User: The target is a SnoaL-like domain-containing protein from Thioalkalivibrio, and the binder is a nanobody. Where do they meet?

Target sequence: MNQDNHAREIALQWIDAVERTARALDHPAHMDLVSKRVRVLGIPGFEAIGYDDWFRQCEHEFKDGVLKDVSYTGLRMRAATDRQIMFQTVERVEANDGTVIRRGLEVVLDKEPDGQWRVLQQRIMPDHEAMHYGLLDAGSSS

Starting nanobody: EVQLVESGGGVVQPGGSLRLSCVASRISPSLTIMAWYRQTPGNQRDWLATILYNEPANYADSVKGRFTVSRDNAKNTVYLQMNSLRPEDTALYYCRDFFRGYWGQGTLVTVSS

Predicted complex (target, then binder):
Amino acid sequence: MNQDNHAREIALQWIDAVERTARALDHPAHMDLVSKRVRVLGIPGFEAIGYDDWFRQCEHEFKDGVLKDVSYTGLRMRAATDRQIMFQTVERVEANDGTVIRRGLEVVLDKEPDGQWRVLQQRIMPDHEAMHYGLLDAGSSS
Amino acid sequence: EVQLVESGGGVVQPGGSLRLSCVASRISPSLTIMAWYRQTPGNQRDWLATILYNEPANYADSVKGRFTVSRDNAKNTVYLQMNSLRPEDTALYYCRDFFRGYWGQGTLVTVSS
């Protein structure tokens, strides 16, 4: 019970930091929330995207002023240990042109030796999977 | 308002080549992870190729060696060079900004035998 509340607090703190750094377009601070060993999954044609490629993808989005807002809702804790936390959430991305996209994510945070929790794995769910889990409803996908 | 606009489709004989273009009609969004898909009537869209901002690219087996995706970041444009075209490549071709998920109207490629 206390471990579950603690894990949820860690997930919410990480989410809050992601939202703040993205809204501020602070790419270095945003990447400090990401493990050097990160695996970004769910991109067609790639088994995983690593830190260097993800760094460049995020850098480009932040510098070009494309990103207006990123927010997360529907937090669902899936597993927790004292070293790793897995949760699901809905990511909402808003662009400066008014485009809004929602998608399901599965996130693994890892407690690193410096005591910081960083994302070790981020999986972009296909919309049908997110709908199956109740993260998205039938009307929220593209 | 941002649109992805595909162009370069047309009618070509088997063995021919076409180059498709995908351009954002406005400054935003910046092209980060871009993909090409195609669709035949009555079927779902098939993934063909994905390209990252720094140009690593991967391909579906059905087009590997015949199609090449590339990008010109200064022009905010992604290309699909299609060589050795076959009748089964006849489809409506779409580009997609992966993170935004936006789909344009597509560009029609017809390979007539």

Reply: The site combines a largely nonpolar target loop around Ile43, Pro44 and Phe46, a mostly polar helical stretch from Asp53 to Glu61, and residues from Asp97 to Arg103. Every structure and binding effect described here is a computed prediction rather than a measurement.

Numbering is sequential along each chain, not by an antibody scheme. I label target residues as such; the rest are the nanobody's. Each step is compared with the parent, the best design so far, and only improvements carry forward.

User: What happens with p.Ile33Pro, p.Phe98Trp and p.Gly101Glu?

Reply: The design ranks far lower. Pro33 loses the contact with target Gln57. Trp98 gains a hydrogen bond to the backbone of target Gly42 but leaves target Ile43 and Ile124, while Glu101 brings a like charge near target Asp127. The pose shifts, and lost nonpolar packing may contribute to the drop.

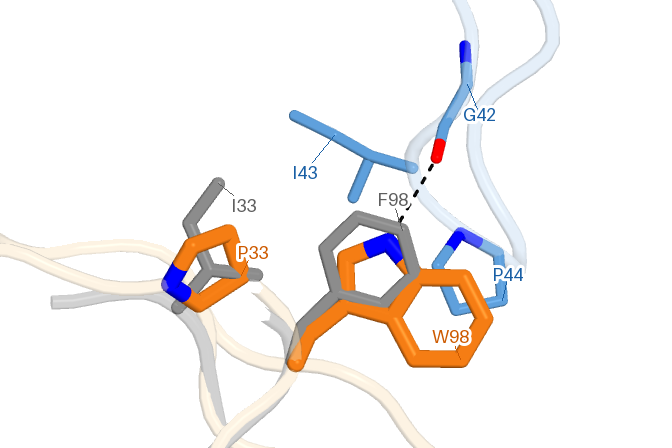
Mutations p.Phe98Trp and p.Ile33Pro, with old side chains overlaid in gray, new ones in orange, and target Gly42, Ile43 and Pro44 in blue. In every panel, a dashed line is a polar contact in that particular model; only those that persist from model to model count as bonds in the text.

User: How about p.Thr50Trp and p.Asn54Pro?

Reply: This pair ranks far worse. In the parent, Thr50 hydrogen-bonds to the backbone of target Pro44, and Asn54 to target Asp53. The variant cannot be placed reliably; tryptophan may be too bulky, and proline cannot donate a hydrogen bond.

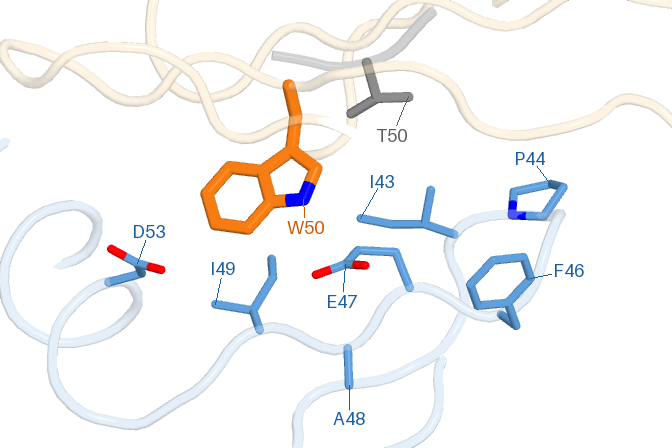
Mutation p.Thr50Trp near target Ile43, Pro44 and Phe46.

User: And p.Leu31Phe, p.Thr50Met and p.Phe99Tyr?

Reply: A much weaker binder is expected, with no dependable pose. Methionine removes the hydroxyl at position 50, tyrosine adds one to a ring that lay against target Trp54 and Arg103, and position 31 grows beside target His60. Their effects cannot be separated.

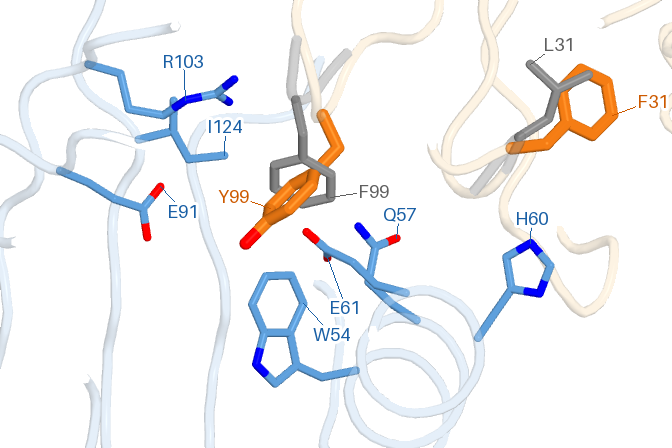
Mutations p.Phe99Tyr and p.Leu31Phe with target Trp54, His60 and Arg103.

User: What do p.Tyr53Asn and p.Arg100Phe do?

Reply: The rank is about unchanged. Asn53 replaces the tyrosine's contacts at target His60 with a backbone hydrogen bond and also bonds to target Glu61. Phe100 keeps target Ile101 and adds target Thr99. Losses elsewhere, including Asn54's bond to target Asp53, may offset this.

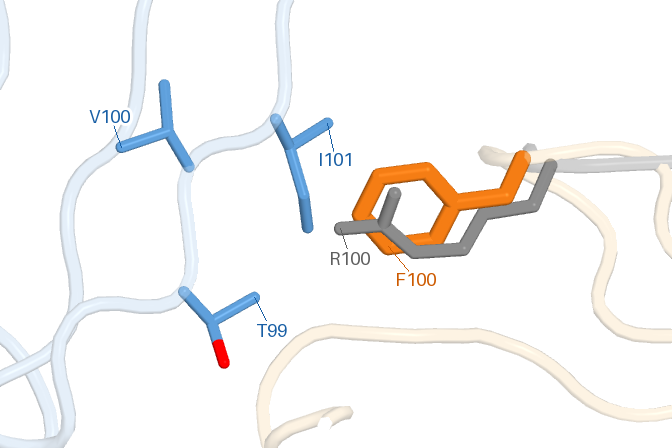
Mutation p.Arg100Phe beside target Thr99, Val100 and Ile101.

User: What about p.Thr50Ile, p.Leu52Val and p.Asn58Tyr?

Reply: This step ranks far lower, and its pose is uncertain. All three original residues touch target Phe46, and Thr50 and Asn58 hydrogen-bond to that loop's backbone. Reshaping them together probably spoils a close fit.

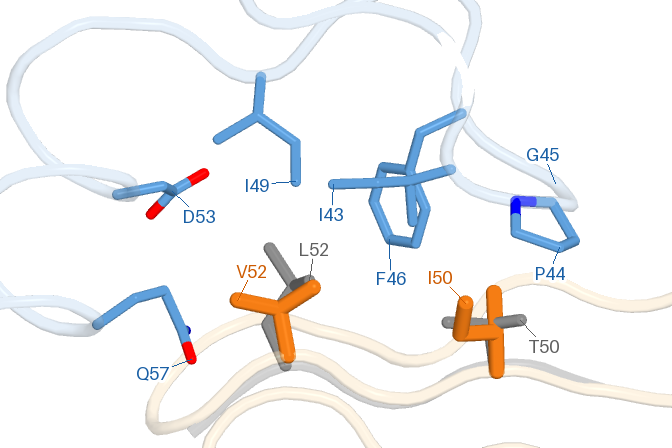
Mutations p.Leu52Val and p.Thr50Ile overlaid on the parent's pose, near target Pro44, Phe46 and Ile49.

User: How do p.Ser30Thr and p.Asn58Arg fare?

Reply: They rank higher, giving a new parent. Thr30 rests against target His60 without serine's hydrogen bonds to target His60 and Asp64. Arg58 stays against target Gly45 and Phe46 but loses a backbone bond. Although Arg96 gains a bond to the backbone of target Ser142, the contacts do not readily explain the improvement.

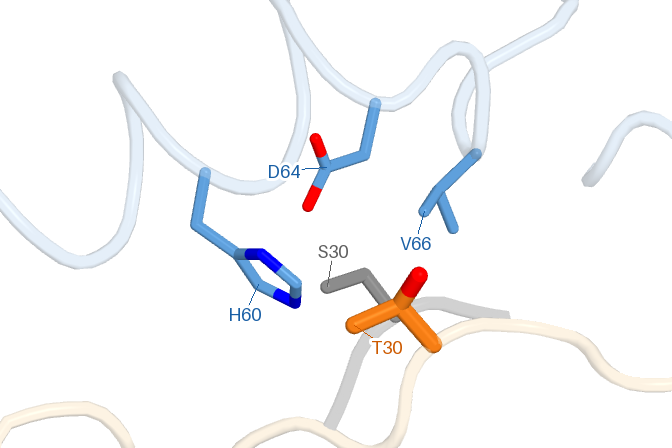
Mutation p.Ser30Thr with target His60, Asp64 and Val66.

User: What follows from p.Ala57Met, p.Arg96Ser and p.Phe98Leu?

Reply: Predicted binding stays about level. Position 57 still only grazes target Phe46, Ser96 drops the bond to target Ser142, and Leu98 retains just target Pro44. The pose shifts too, so the contacts leave the steady rank unexplained.

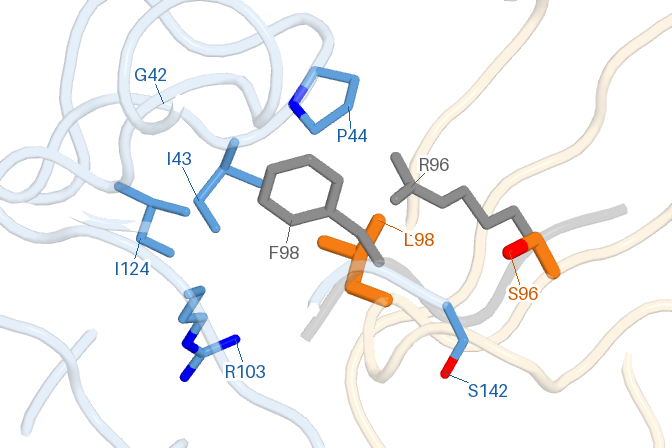
Mutations p.Phe98Leu and p.Arg96Ser with target Ile43, Pro44, Ile124 and Ser142.

User: And p.Ile33Leu with p.Arg58Ile?

Reply: That ranks worse. Ile58 touches the same target residues as arginine, while Leu33 keeps target Ile43 but loses target Gln57, as proline did. Isoleucine's shape may matter at position 33, though Phe98 also loses its backbone bond to target Arg103.

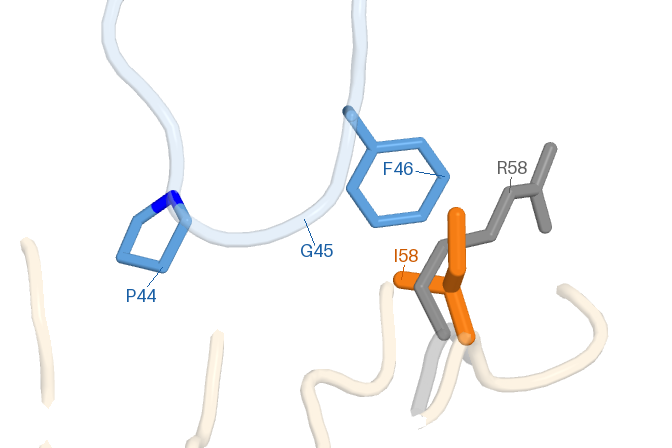
Mutation p.Arg58Ile beside target Pro44, Gly45 and Phe46.

User: What about p.Thr30Gln and p.Phe99Lys?

Reply: The variant ranks alongside the parent. Gln30 still touches target His60. Lys99 forms a salt bridge with target Glu61 but gives up the backbone bond to target Arg103, possibly an even trade.

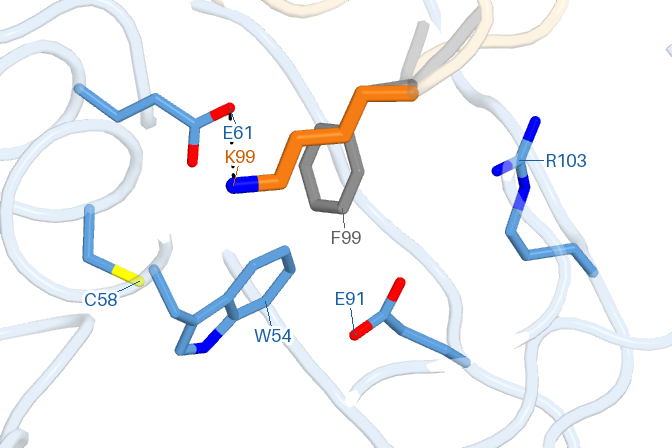
Mutation p.Phe99Lys among target Trp54, Glu61, Glu91 and Arg103.

User: What comes of p.Asn54His, p.Pro56Asn and p.Phe99Met?

Reply: This is expected to be a stronger binder and becomes the parent. His54 loses the hydrogen bond to target Asp53, but Asn56 supplies one while staying against target Phe46. Met99 keeps the backbone bond to target Arg103 and trades contact with target Glu61 for target Ile124, plausibly a better partner for a flexible, nonpolar side chain. No single mutation can take the credit.

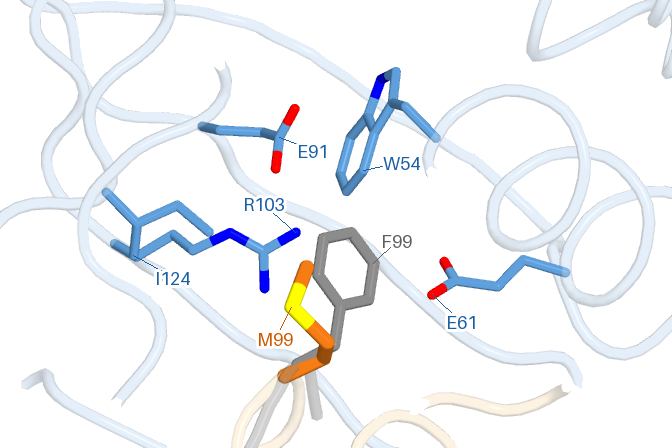
Mutation p.Phe99Met among target Trp54, Glu61, Arg103 and Ile124.

User: How about p.Pro29Asn, p.His54Ser and p.Gly101Asp?

Reply: The combination ranks better and carries forward. Ser54 restores a hydrogen bond to target Asp53, so both it and Asn56 now engage that carboxylate. Asp101 gains contact with target Ile101. These gains may outweigh its closeness to the negative target Asp127 and the loss of Pro29's packing against target Val66 and Asp97.

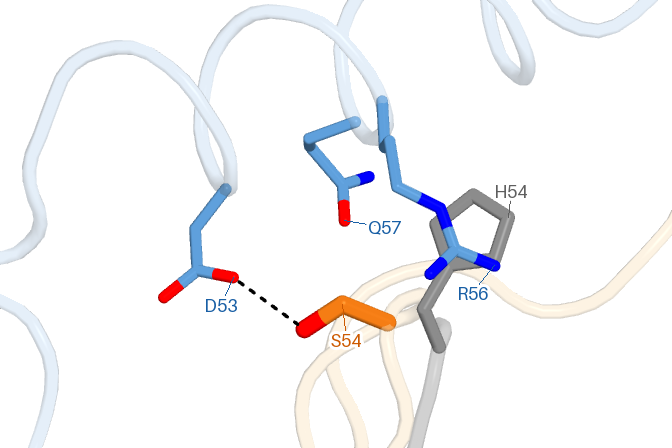
Mutation p.His54Ser beside target Asp53, Arg56 and Gln57.

User: What do p.Thr50Val and p.Tyr53Arg change?

Reply: The design ranks lower. Arg53 touches target His60, as tyrosine does. Valine is about threonine's size and stays against target Phe46, but cannot hydrogen-bond to the backbone of target Pro44. That suggests the hydroxyl matters, although Arg53 may share the blame.

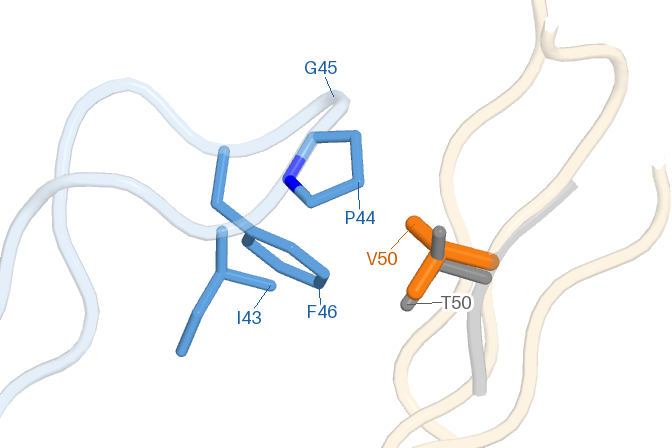
Mutation p.Thr50Val beside the target loop from Ile43 to Phe46.

User: And p.Ser28Gly with p.Ala57Thr?

Reply: Little changes in the ranking. Gly28 just brushes target Asp64, where serine had no lasting contact, and Thr57 skims target Phe46 as alanine does. Both positions appear peripheral.

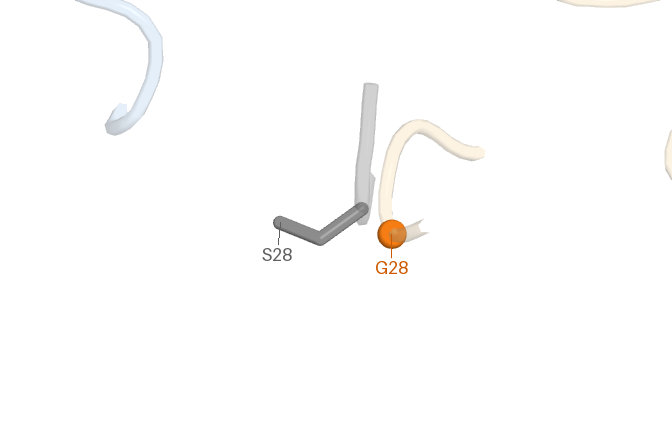
Mutation p.Ser28Gly, with no target residue near enough to draw.

User: What happens with p.Thr30Ser, p.Leu52Phe and p.Tyr53Pro?

Reply: The prediction is a much weaker binder. Ser30 bonds to target Asp64, whereas Thr30 in this parent bonds to target His60. Phe52 swaps target Asp53 for target Ile43, and Pro53 touches target Gln57 as well as His60. Ser54's bond to target Asp53 and Arg100's salt bridge with target Asp97 disappear. A larger ring beside a rigid proline may distort CDR2.

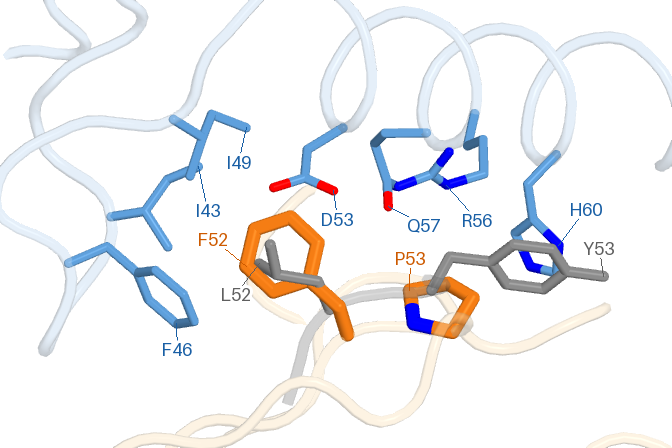
Mutations p.Leu52Phe and p.Tyr53Pro with target Ile43, Phe46, Asp53 and His60.

User: How do p.Ile27Leu and p.Arg58His compare?

Reply: They rank roughly level with the parent. Position 27 has no stable target contact either way. His58 preserves arginine's packing and adds a bond to the backbone of target Gly45, perhaps balancing the loss of Arg100's salt bridge.

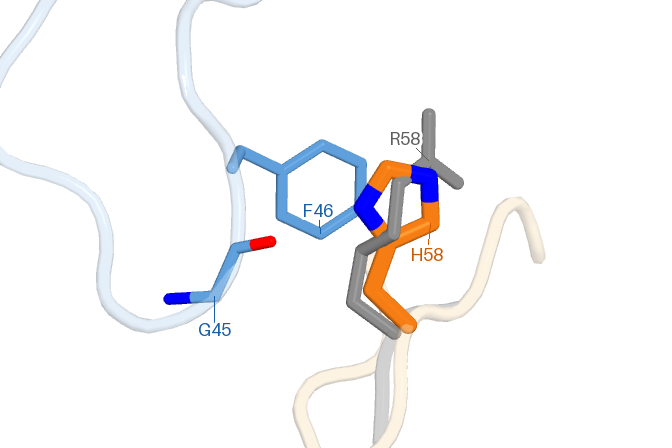
Mutation p.Arg58His beside target Gly45 and Phe46.

User: What about p.Thr32Ser, p.Phe98Leu and p.Tyr102Ser?

Reply: Expected binding is much the same. Ser32 turns glancing contacts into hydrogen bonds with target Gln57 and Glu61. Leu98 again keeps only target Pro44, and Ser102 loses tyrosine's bonds to target Asp97 and Thr99. Gains on the helix may compensate.

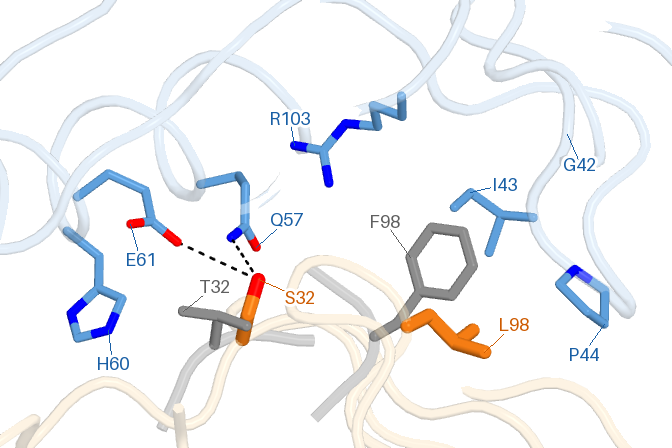
Mutations p.Phe98Leu and p.Thr32Ser with target Pro44, Gln57 and Glu61.

User: And p.Thr50Arg, p.Tyr53Lys and p.Phe98Leu?

Reply: This step ranks far worse, with no trustworthy pose. Lys53 removes the ring beside target His60, and Leu98 has been tolerated in other combinations. The likeliest problem is a long, charged arginine where Thr50 meets target Pro44 and Phe46.

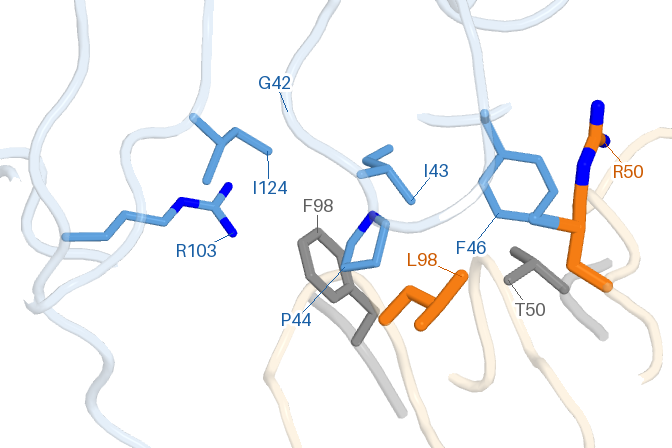
Mutations p.Phe98Leu and p.Thr50Arg with target Ile43, Pro44, Phe46 and Ile124.

User: What do p.Tyr53Asn, p.Asn56Ser and p.Tyr102Phe do?

Reply: The rank hardly moves. Ser56 loses the bond to target Asp53, and Phe102 stays against target Thr99 without tyrosine's hydrogen bonds. New bonds from Asn53 to target His60 and from Arg100 to target Thr99 may make up the difference.

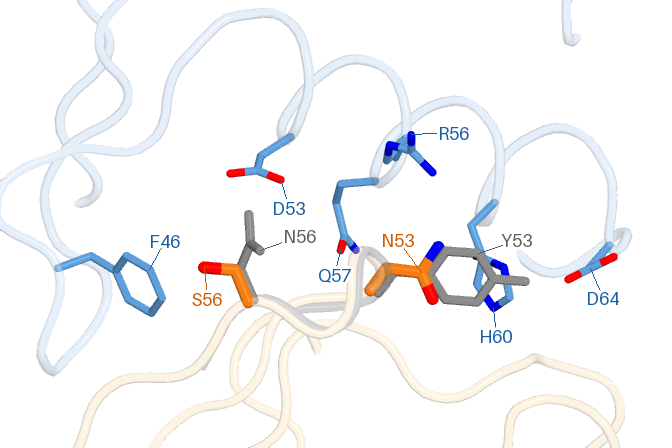
Mutations p.Tyr53Asn and p.Asn56Ser with target Phe46, Asp53 and His60.

User: Which design is best overall?

Reply: The one carrying p.Pro29Asn, p.Ser30Thr, p.Asn54Ser, p.Pro56Asn, p.Asn58Arg, p.Phe99Met and p.Gly101Asp relative to the start. It ranks far higher than the starting nanobody, and its interface is predicted with confidence.

Its sequence: EVQLVESGGGVVQPGGSLRLSCVASRISNTLTIMAWYRQTPGNQRDWLATILYSENARYADSVKGRFTVSRDNAKNTVYLQMNSLRPEDTALYYCRDFMRDYWGQGTLVTVSS

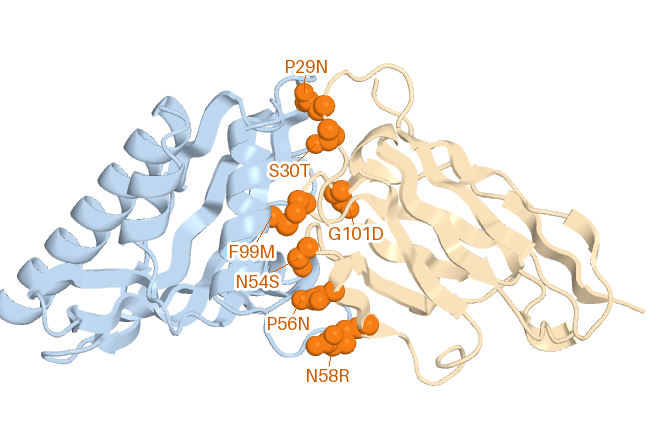
The final complex, with the target pale blue, the binder pale orange and side chains that differ from the start as orange spheres.

User: So what does this target want from a binder?

Reply: The predictions favor a close fit around the target's Ile43 to Phe46 loop, with nonpolar Ile33, Trp47, Leu52 and Phe98 and a small hydroxyl-bearing Thr50 bonding to its backbone. Leucine can be tolerated at 98, and arginine or histidine at 58.

Along the helix, they favor small hydrogen-bond donors at 54 and 56 facing target Asp53, with Thr30 and Tyr53 against target His60; asparagine is also tolerated at 53. In CDR3, the favored design has flexible, nonpolar Met99 against target Ile124, and Arg100 and Tyr102 making polar contacts with target Asp97, though those seem replaceable.

The predictions argue most strongly against replacing Thr50, since every design that does so ranks lower. They also discourage proline or leucine at 33, and phenylalanine at 52 together with proline at 53. Because the mutations always come in groups, each preference remains an inference.